# An antibody Fv against a Chitinophagaceae ferredoxin-type protein

Target, a 2Fe-2S ferredoxin-type domain-containing protein: MYQIKVKFEQVGRSPVVLHQVAASQSLLDICLDNGIELQHKCGASCACSTCHLYVVTGMAFLSGITSREEDFIERAENPRPESRLGCQCTLLPGTGELEIMVPDQQQFVQEEEGILL

Starting Fv, heavy chain (HC) and light chain (LC): VH: EVQLQESGPSLVKPSQTLSLTCSVTGDSASSLALSWIRKFPGNKLEYMGYIIASGNTYYHPSLKSRISITRDTSKNQHYLQLSSVTTEDTATYYCANFNMRYWGEGTLVTVSA VL: DIVLTQSPATLSVTPGDSVSLSCRASQSVDDFLHWYQQKSHESPRLLIKYANQLESGIPSRFSGSGSGTDFTLSINSVETEDFGMYFCQQSRQKPWTFGGGTKLEIK

Predicted starting complex, target first:
């Protein structure tokens, strides 16, 4: 079981702490199941970067990043070394604490570039 | 996957501008975020900076006054310019994608009178 | 700047030996520590991402461990193609920095 602190780049939005989060779920599914908005215009198919988020701590608790995921991340508006695609991040078996940051999605307009991917 | 290849002069005189091109080929090359890295004699590596898909750049603070990273998306080429070089800029220069998974072959640039 | 200190500077071994290479950061980099191999006349090759995630195509005899400030690259049963330079690199804080390297050489 995991604890996940979810922070937001959107100004004025307070962090949310999720408790007792089960393993074997994607961060995208965890967000959606807990009412946290995260874009996913390609339907979680690793064909765009709209489910882009930042893993502040706890990268070791997530499934390994692939070259395909990194290729999409590098085409995002603000890639960082802590960038992941929420649909590609699965909690591994175990327990721990993670901290993630949801980017300000109001400024996330890269649909044409994502389609080219 | 992506292939990267550096090109440019191998010899540059002190006080001149070092200019290199990184040619990007392969799948989806036209929006690639790209890094420049150099390796000095003695096996010291320095991350020089990047350009991302939006065109925004980052430069190592020690190089900020002398470095320019640009691109031509229609040619899938990226450019490194380093002005006012000295012999201390002698190094092998690499381009790589943003996350440094794919690297060019590198090109040795010697700064010498 | 975050300084990465690699030790030993040189490690001489016989093929078949198992070895550990150390990388120590001057402040925490969390899991944002990566390992590269560079053989003579070649470009760097990514081995490990995020301290312990083995890159696709890298032999399973390579593994990484650690978090925060102390990191280890382990090679179980060194093979002749493993000789060369090994660098750690952090991406937690800009400027992103590399360690000074460990040379793995034949005894």
């Amino acid at each position: 079981m995991y604890q996940i602190k979810v922070k937001f780049e959107q100004v004025g939005r307070s962090p949310v702490v999720l408790h007792q989060v089960a393993a074997s779920q994607s961060l995208l599914d965890i967000c959606l199941d807990n009412g946290i908005e995260l874009q996913h215009k390609c339907g979680a198919s690793c064909a765009c970067s709209t489910c882009h988020l930042y893993v502040v701590t706890g990268m070791a608790f997530l499934s390994g990043i692939t070259s395909r995921e990194e290729d999409f991340i590098e085409r995002a508006e603000n890639p960082r070394p802590e960038s992941r695609l929420g649909c590609q991040c699965t909690l591994l078996p175990g327990t721990g604490e993670l901290e993630i940051m949801v980017p300000d999605q109001q400024q996330f307009v890269q649909e044409e570039e994502g389609i080219l991917l | 996957e992506v292939q990267l290849q550096e090109s440019g002069p191998s010899l540059v005189k002190p006080s001149q501008t070092l200019s290199l091109t990184c040619s990007v080929t392969g799948d989806s090359a036209s929006s690639l975020a790209l890094s420049w890295i150099r390796k000095f004699p003695g096996n010291k590596l320095e991350y020089m900076g990047y350009i991302i898909a939006s065109g925004n750049t980052y430069y190592h603070p020690s190089l900020k006054s002398r470095i320019s990273i640009t691109r031509d998306t229609s040619k899938n080429q990226h450019y490194l310019q380093l002005s006012s070089v000295t012999t201390e800029d002698t190094a092998t220069y690499y381009c790589a994608n943003f996350n440094m998974r794919y690297w060019g072959e590198g090109t040795l640039v010697t700064v010498s009178a | 700047d975050i300084v990465l200190t690699q030790s030993p500077a040189t490690l001489s071994v016989t093929p078949g030996d198992s070895v550990s290479l150390s990388c120590r950061a001057s402040q925490s980099v969390d899991d944002f520590l990566h390992w590269y191999q560079q053989k003579s006349h070649e470009s760097p090759r990514l081995l490990i991402k995020y301290a312990n995630q083995l890159e696709s195509g890298i032999p399973s005899r390579f593994s990484g461990s650690g978090s925060g400030t102390d990191f280890t690259l382990s090679i179980n049963s060194v093979e002749t193609e493993d000789f060369g330079m090994y660098f750690c690199q952090q991406s937690r804080q800009k400027p992103w920095t590399f360690g000074g390297g460990t040379k793995l050489e034949i005894k």

Numbering runs sequentially along each chain, and residues without an HC or LC label belong to the target. All structures and binding outcomes here were computed, not measured.

The site covered a helix carrying Glu70, Glu74 and Arg75, the following loop through Pro79 and Pro81, and a neighboring patch from Met59 to Ile65. At the start, the HC lay mainly against the helix and loop, while the LC covered Pro81 and the Met59 patch.

## The Met59 patch and the proline loop

LC Q53W, compared with the starting design, was predicted to enhance affinity. In CDR-L2, the glutamine had hydrogen-bonded to the backbone of Ile65. Tryptophan gave up that bond and lay against Met59, Ser63, Gly64 and Ile65, where broad nonpolar burial probably outweighed the loss. This candidate became the running best.

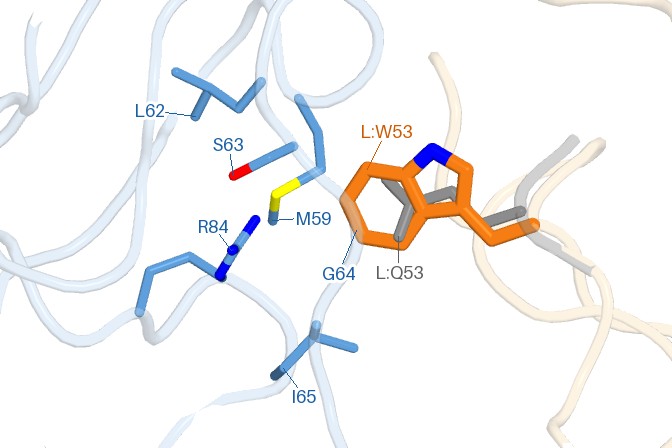
LC Q53W beside Met59 and Leu62 to Ile65, with the old side chain gray, the new one orange and target residues blue. Only one of the repeated predictions is pictured each time, with dashes for its possible hydrogen bonds; only those that persist from model to model count as bonds in the text.

For HC I52R with LC K49Y, W53I and S91M, the call was that predicted binding fell sharply. No reliable complex emerged. The swaps disturbed HC Ile52 on Pro79, LC Lys49 near Glu70, LC Ser91 on Pro81 and the new tryptophan, so blame could not be assigned.

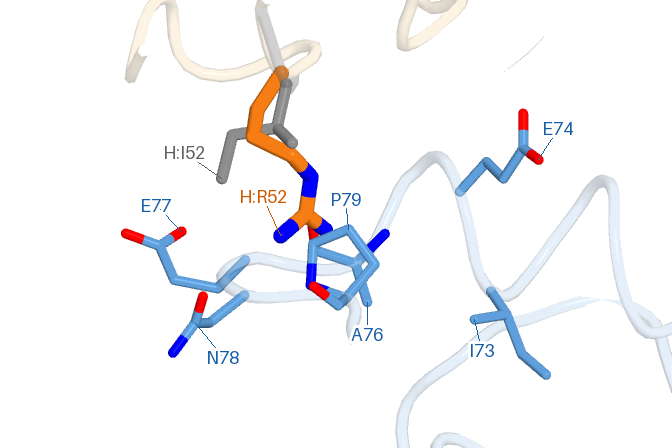
HC I52R laid onto the earlier pose, beside Glu74 and Ala76 to Pro79.

As a variant of the running best, LC W96F was a weaker binder in the model. Both rings rested on Pro81 from CDR-L3, so the contacts did not explain the drop. The larger indole may have filled the space better, and it stayed.

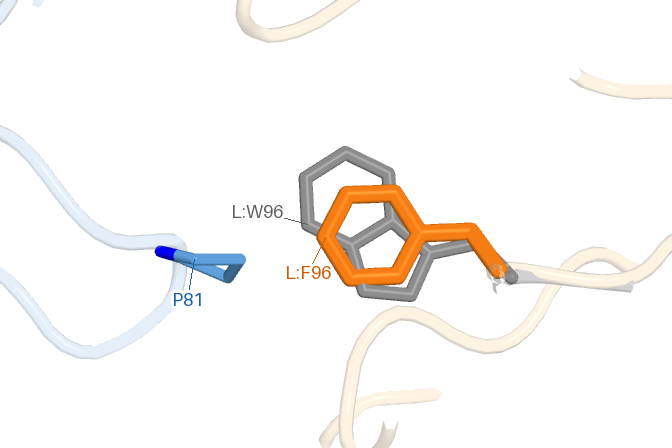
LC W96F beside Pro81.

## CDR-H3 and its neighbors

With HC F98V and R101Q plus LC F32I and W96F, affinity was predicted to sink far below the running best. The model found no dependable binding arrangement. HC Phe98 had covered Glu74 and Pro79 to Pro81, HC Arg101 had formed a salt bridge with Glu70, and both LC rings had touched Pro81. Losing aromatic surface and charge together was a plausible cause.

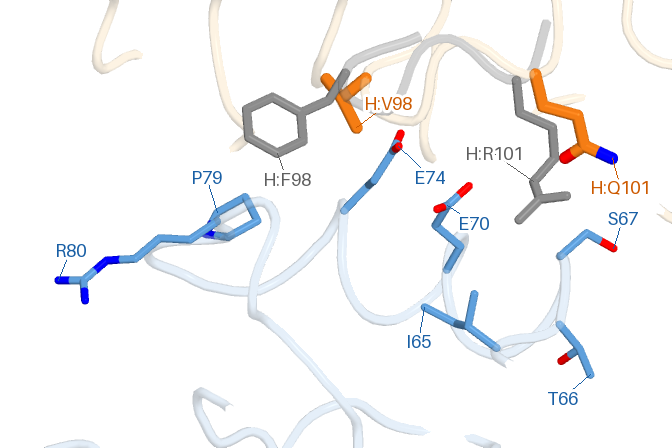
HC F98V and R101Q laid onto the earlier pose, near Ser67, Glu70, Glu74, Pro79 and Arg80.

HC S54N, F98V and R101D with LC Y50I were predicted to reduce affinity greatly. Placement was again uncertain. Besides removing the HC Phe98 ring, this candidate put a negative charge where Glu70 had met a positive one. It also replaced LC Tyr50, which had touched Met59 and bonded to the Pro81 backbone, and HC Ser54, which had grazed Glu77. No swap's share could be separated.

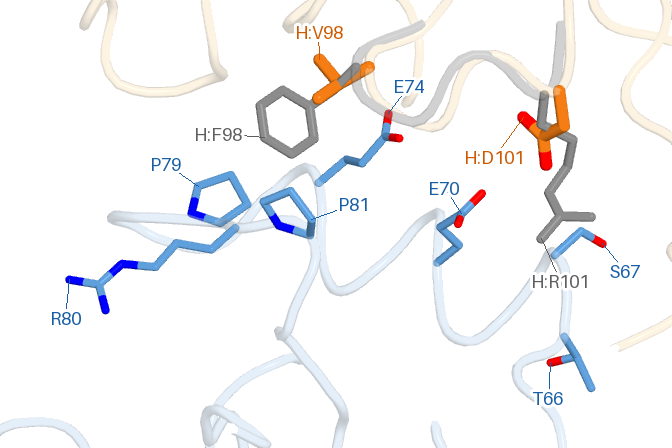
HC F98V and R101D laid onto the earlier pose, near Glu70, Glu74 and Pro79 to Pro81.

## The heavy chain along the helix and loop

The call for HC S30N was that computed binding went down. The CDR-H1 serine had only brushed Arg75, and asparagine kept no stable contact. So small a loss did not readily explain the result, and serine was retained.

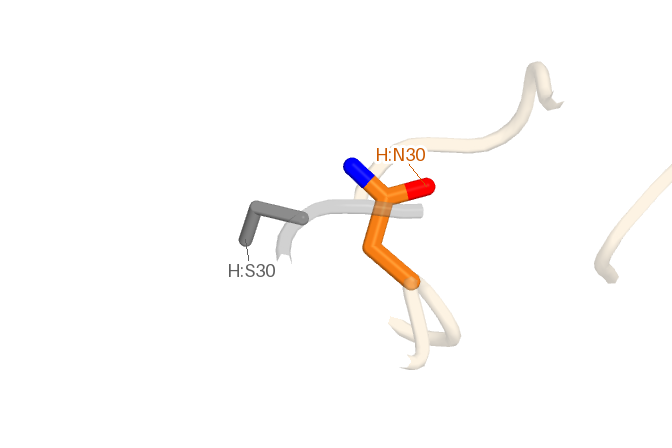
HC S30N, with the old binder laid onto the new pose and no target residue close enough to draw.

HC I52Y was modelled as a much weaker binder than the running best. Isoleucine had sat against Pro79 from CDR-H2, whereas tyrosine yielded no trustworthy complex. The ring may have been too bulky beside this loop, as the earlier arginine may also have been.

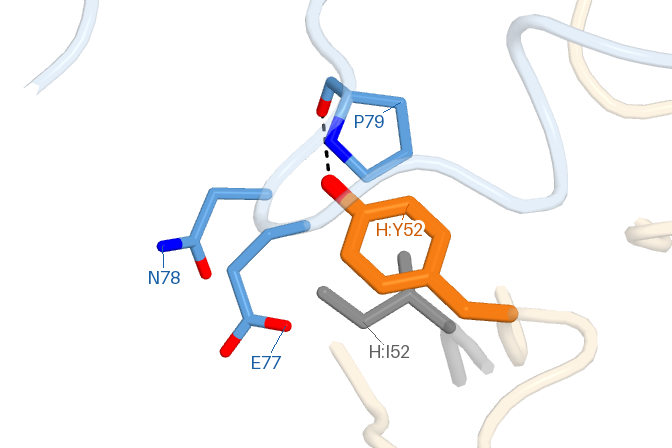
HC I52Y beside Glu77, Asn78 and Pro79.

The HC N99F candidate's predicted affinity rose above the running best. In CDR-H3, asparagine had touched Glu70 and hydrogen-bonded to Glu74 through both side chain and backbone. Phenylalanine kept the backbone bond and lay across Glu70, Ile73 and Glu74. Even an acidic helix offers nonpolar surface, here an isoleucine and the glutamates' carbon stems, and covering it probably repaid the lost bond. The swap was carried forward.

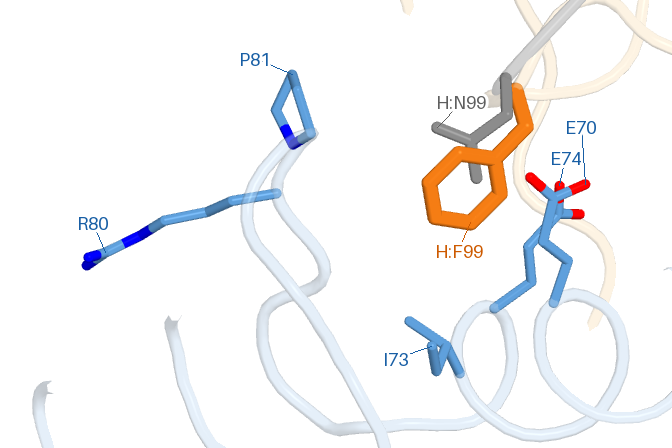
HC N99F beside Glu70, Ile73 and Glu74.

HC L32I, compared with the running best, was predicted to preserve affinity. Either isomer only skimmed Glu74 from CDR-H1, so moving the branch point apparently mattered little. Leucine stayed.

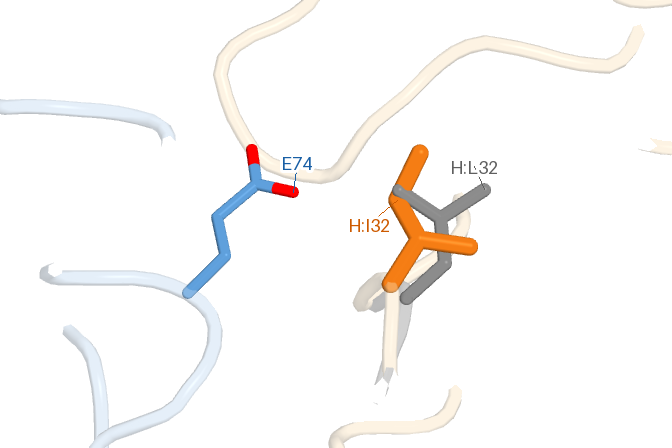
HC L32I beside Glu74.

For HC F98T, computed binding was down steeply. Phenylalanine had made a backbone hydrogen bond to Glu74 while spanning that residue, Pro79, Arg80 and Pro81. With threonine, the complex could not be placed reliably. This lone swap suggested that a small branched side chain could not replace the ring, consistent with both F98V candidates.

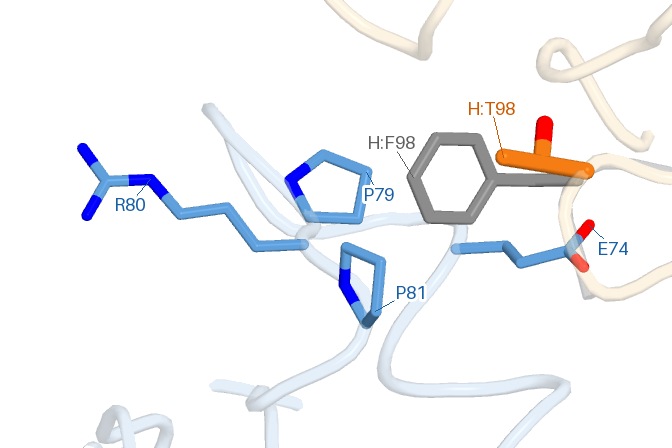
HC F98T laid onto the earlier pose, beside Glu74 and Pro79 to Pro81.

## Around Pro79 and Pro81

LC S91L was modelled as about as effective a binder as the running best. Leucine touched Pro81 from CDR-L3, just as serine had, and elsewhere HC Ser30 gained a backbone hydrogen bond to Arg75. Neither brought a clear benefit, and the swap was not kept.

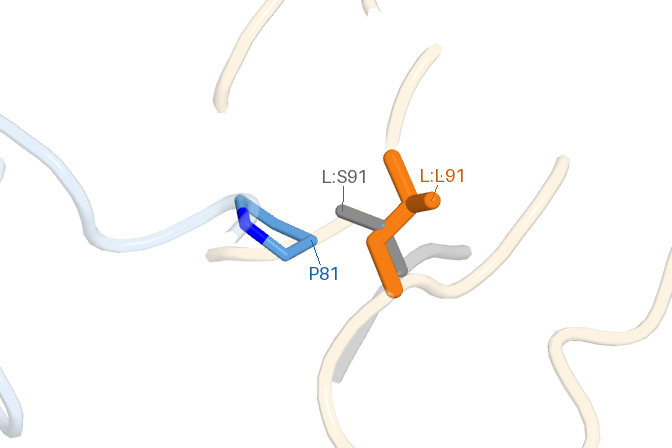
LC S91L beside Pro81.

With HC I52D, A53N and Y102S plus LC S91V, predicted affinity climbed above the running best. HC Asp52 kept isoleucine's contact with Pro79 and added a hydrogen bond to the Asn78 backbone. HC Ala53 had scarcely reached Glu74 and Ala76, whereas asparagine rested on Arg75 and bonded to its backbone. HC Ser102 lost tyrosine's marginal contacts with Ser67 and Asp71, and LC Val91 remained on Pro81.

Elsewhere, HC Ala33 gained a backbone bond to Glu74, HC Ser54 settled against Glu77, and LC Tyr50 against Pro81. Short polar side chains plausibly suited the exposed target backbone, although no swap could be credited alone. The whole set entered the running best.

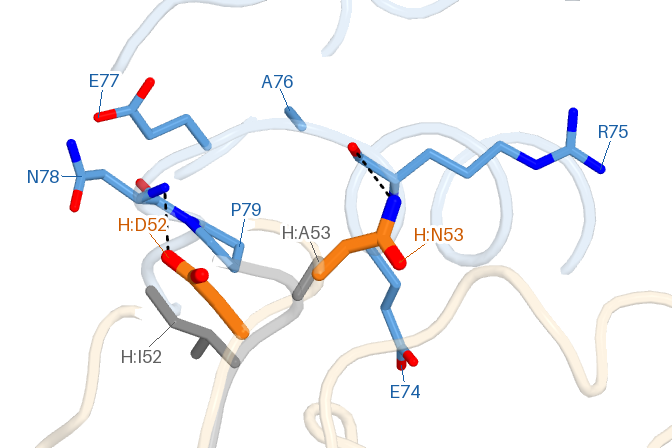
HC I52D and A53N along Glu74 to Pro79.

## Contacts near Arg75, Met59 and Glu77

HC S31A was predicted to leave affinity about unchanged. Serine and alanine both rested on Arg75 from CDR-H1, suggesting that the hydroxyl contributed little. Serine was retained.

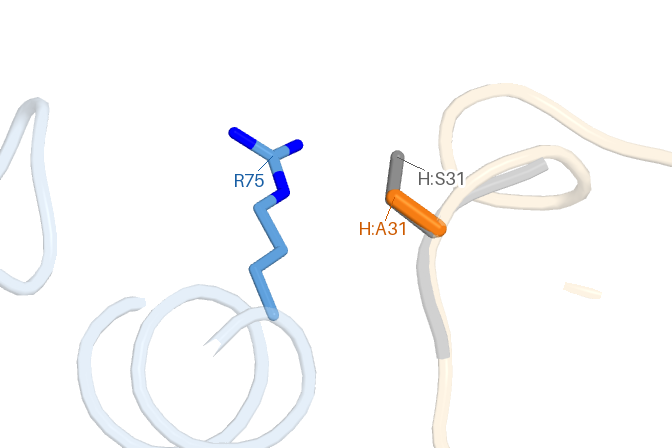
HC S31A beside Arg75.

The call for LC F32W was that modelled binding dropped. In CDR-L1, phenylalanine had touched Met59, Pro81 and Glu82, but tryptophan no longer reached Pro81. LC Tyr50 also lost its packing there, and LC Arg92 its hydrogen bond to the Val56 backbone. The larger ring seemed to unsettle its neighbors, and phenylalanine stayed.

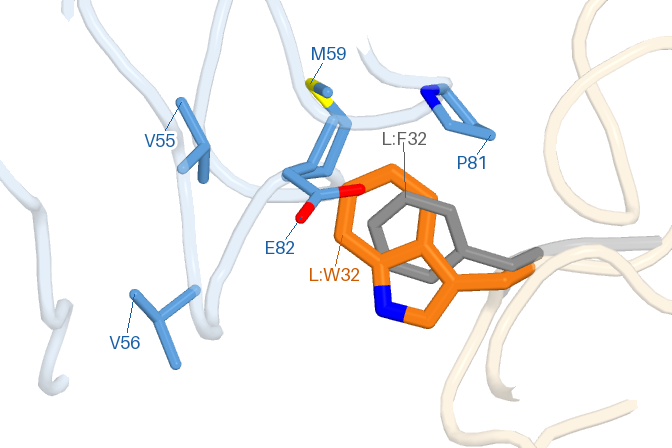
LC F32W beside Val56, Met59, Pro81 and Glu82.

LC D31S was expected to bind about as well as the running best. The CDR-L1 aspartate had by now only a glancing contact with Ala60, and serine was similarly remote from Met59 and Ala60. The charge appeared dispensable, but the swap was not adopted.

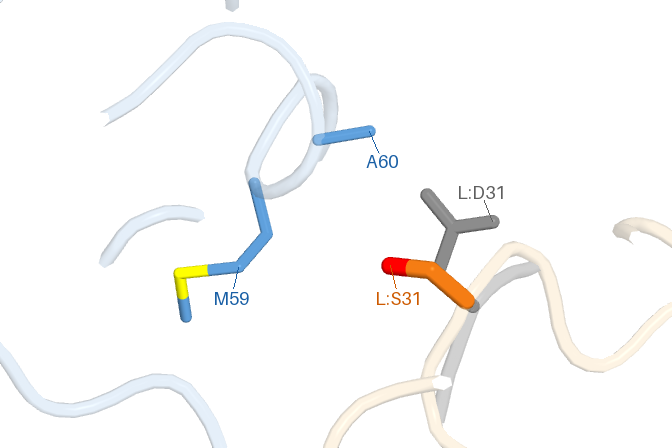
LC D31S beside Met59 and Ala60.

The HC S54Y candidate's predicted affinity stayed roughly level with the running best. Tyrosine extended serine's contact with Glu77 to Ala76, perhaps burying too little at this edge of CDR-H2 to matter. Serine remained.

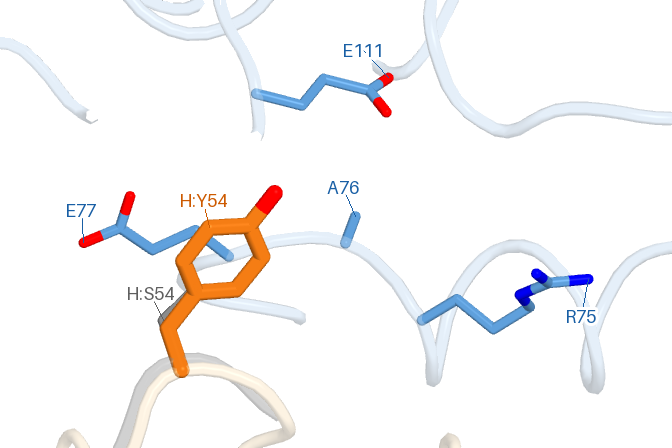
HC S54Y beside Arg75, Ala76 and Glu77.

## What the target wants from a binder

The best design carried HC I52D, A53N, N99F and Y102S with LC Q53W and S91V. It was predicted to bind far better than the start, through a confidently modelled interface.

Its sequence: VH: EVQLQESGPSLVKPSQTLSLTCSVTGDSASSLALSWIRKFPGNKLEYMGYIDNSGNTYYHPSLKSRISITRDTSKNQHYLQLSSVTTEDTATYYCANFFMRSWGEGTLVTVSA VL: DIVLTQSPATLSVTPGDSVSLSCRASQSVDDFLHWYQQKSHESPRLLIKYANWLESGIPSRFSGSGSGTDFTLSINSVETEDFGMYFCQQVRQKPWTFGGGTKLEIK

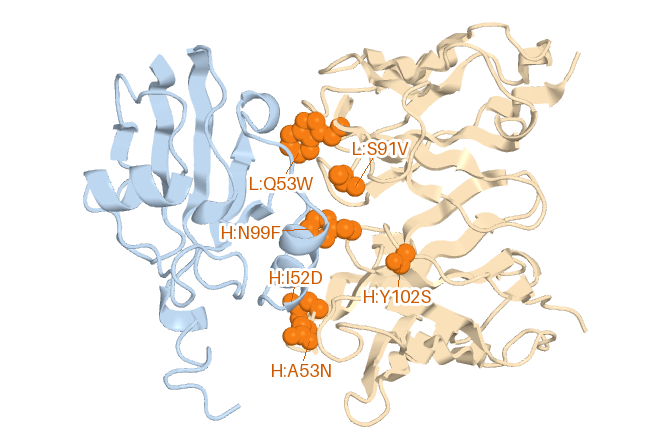
The final complex, with the target pale blue, the binder pale orange and side chains that differ from the start as orange spheres.

The predictions favored aromatic rings on the target's nonpolar surfaces: HC Phe98 between Glu74 and the prolines, HC Phe99 over Ile73, and LC Trp53 across the Met59 patch. Around Pro81, size mattered in both directions, with phenylalanine preferred at LC 32 and tryptophan at LC 96, alongside LC Tyr50.

Polar contacts completed the modelled interface. HC Ala33, Asn97, Phe98 and Phe99 hydrogen-bonded to Glu74, while HC Asp52 and Asn53, favored as part of a group, bonded to target backbone. Salt bridges joined HC Arg101 to Glu70 and Asp71, LC Lys49 to Glu70, and LC Arg92 to Glu82. These positive charges looked worth keeping, though none was tested alone.

The predictions argued against shrinking HC Phe98, putting bulk at HC 52, enlarging LC Phe32 or placing asparagine at HC 30. They were largely indifferent to the swaps tried singly at HC 31, 32 and 54 and LC 31 and 91.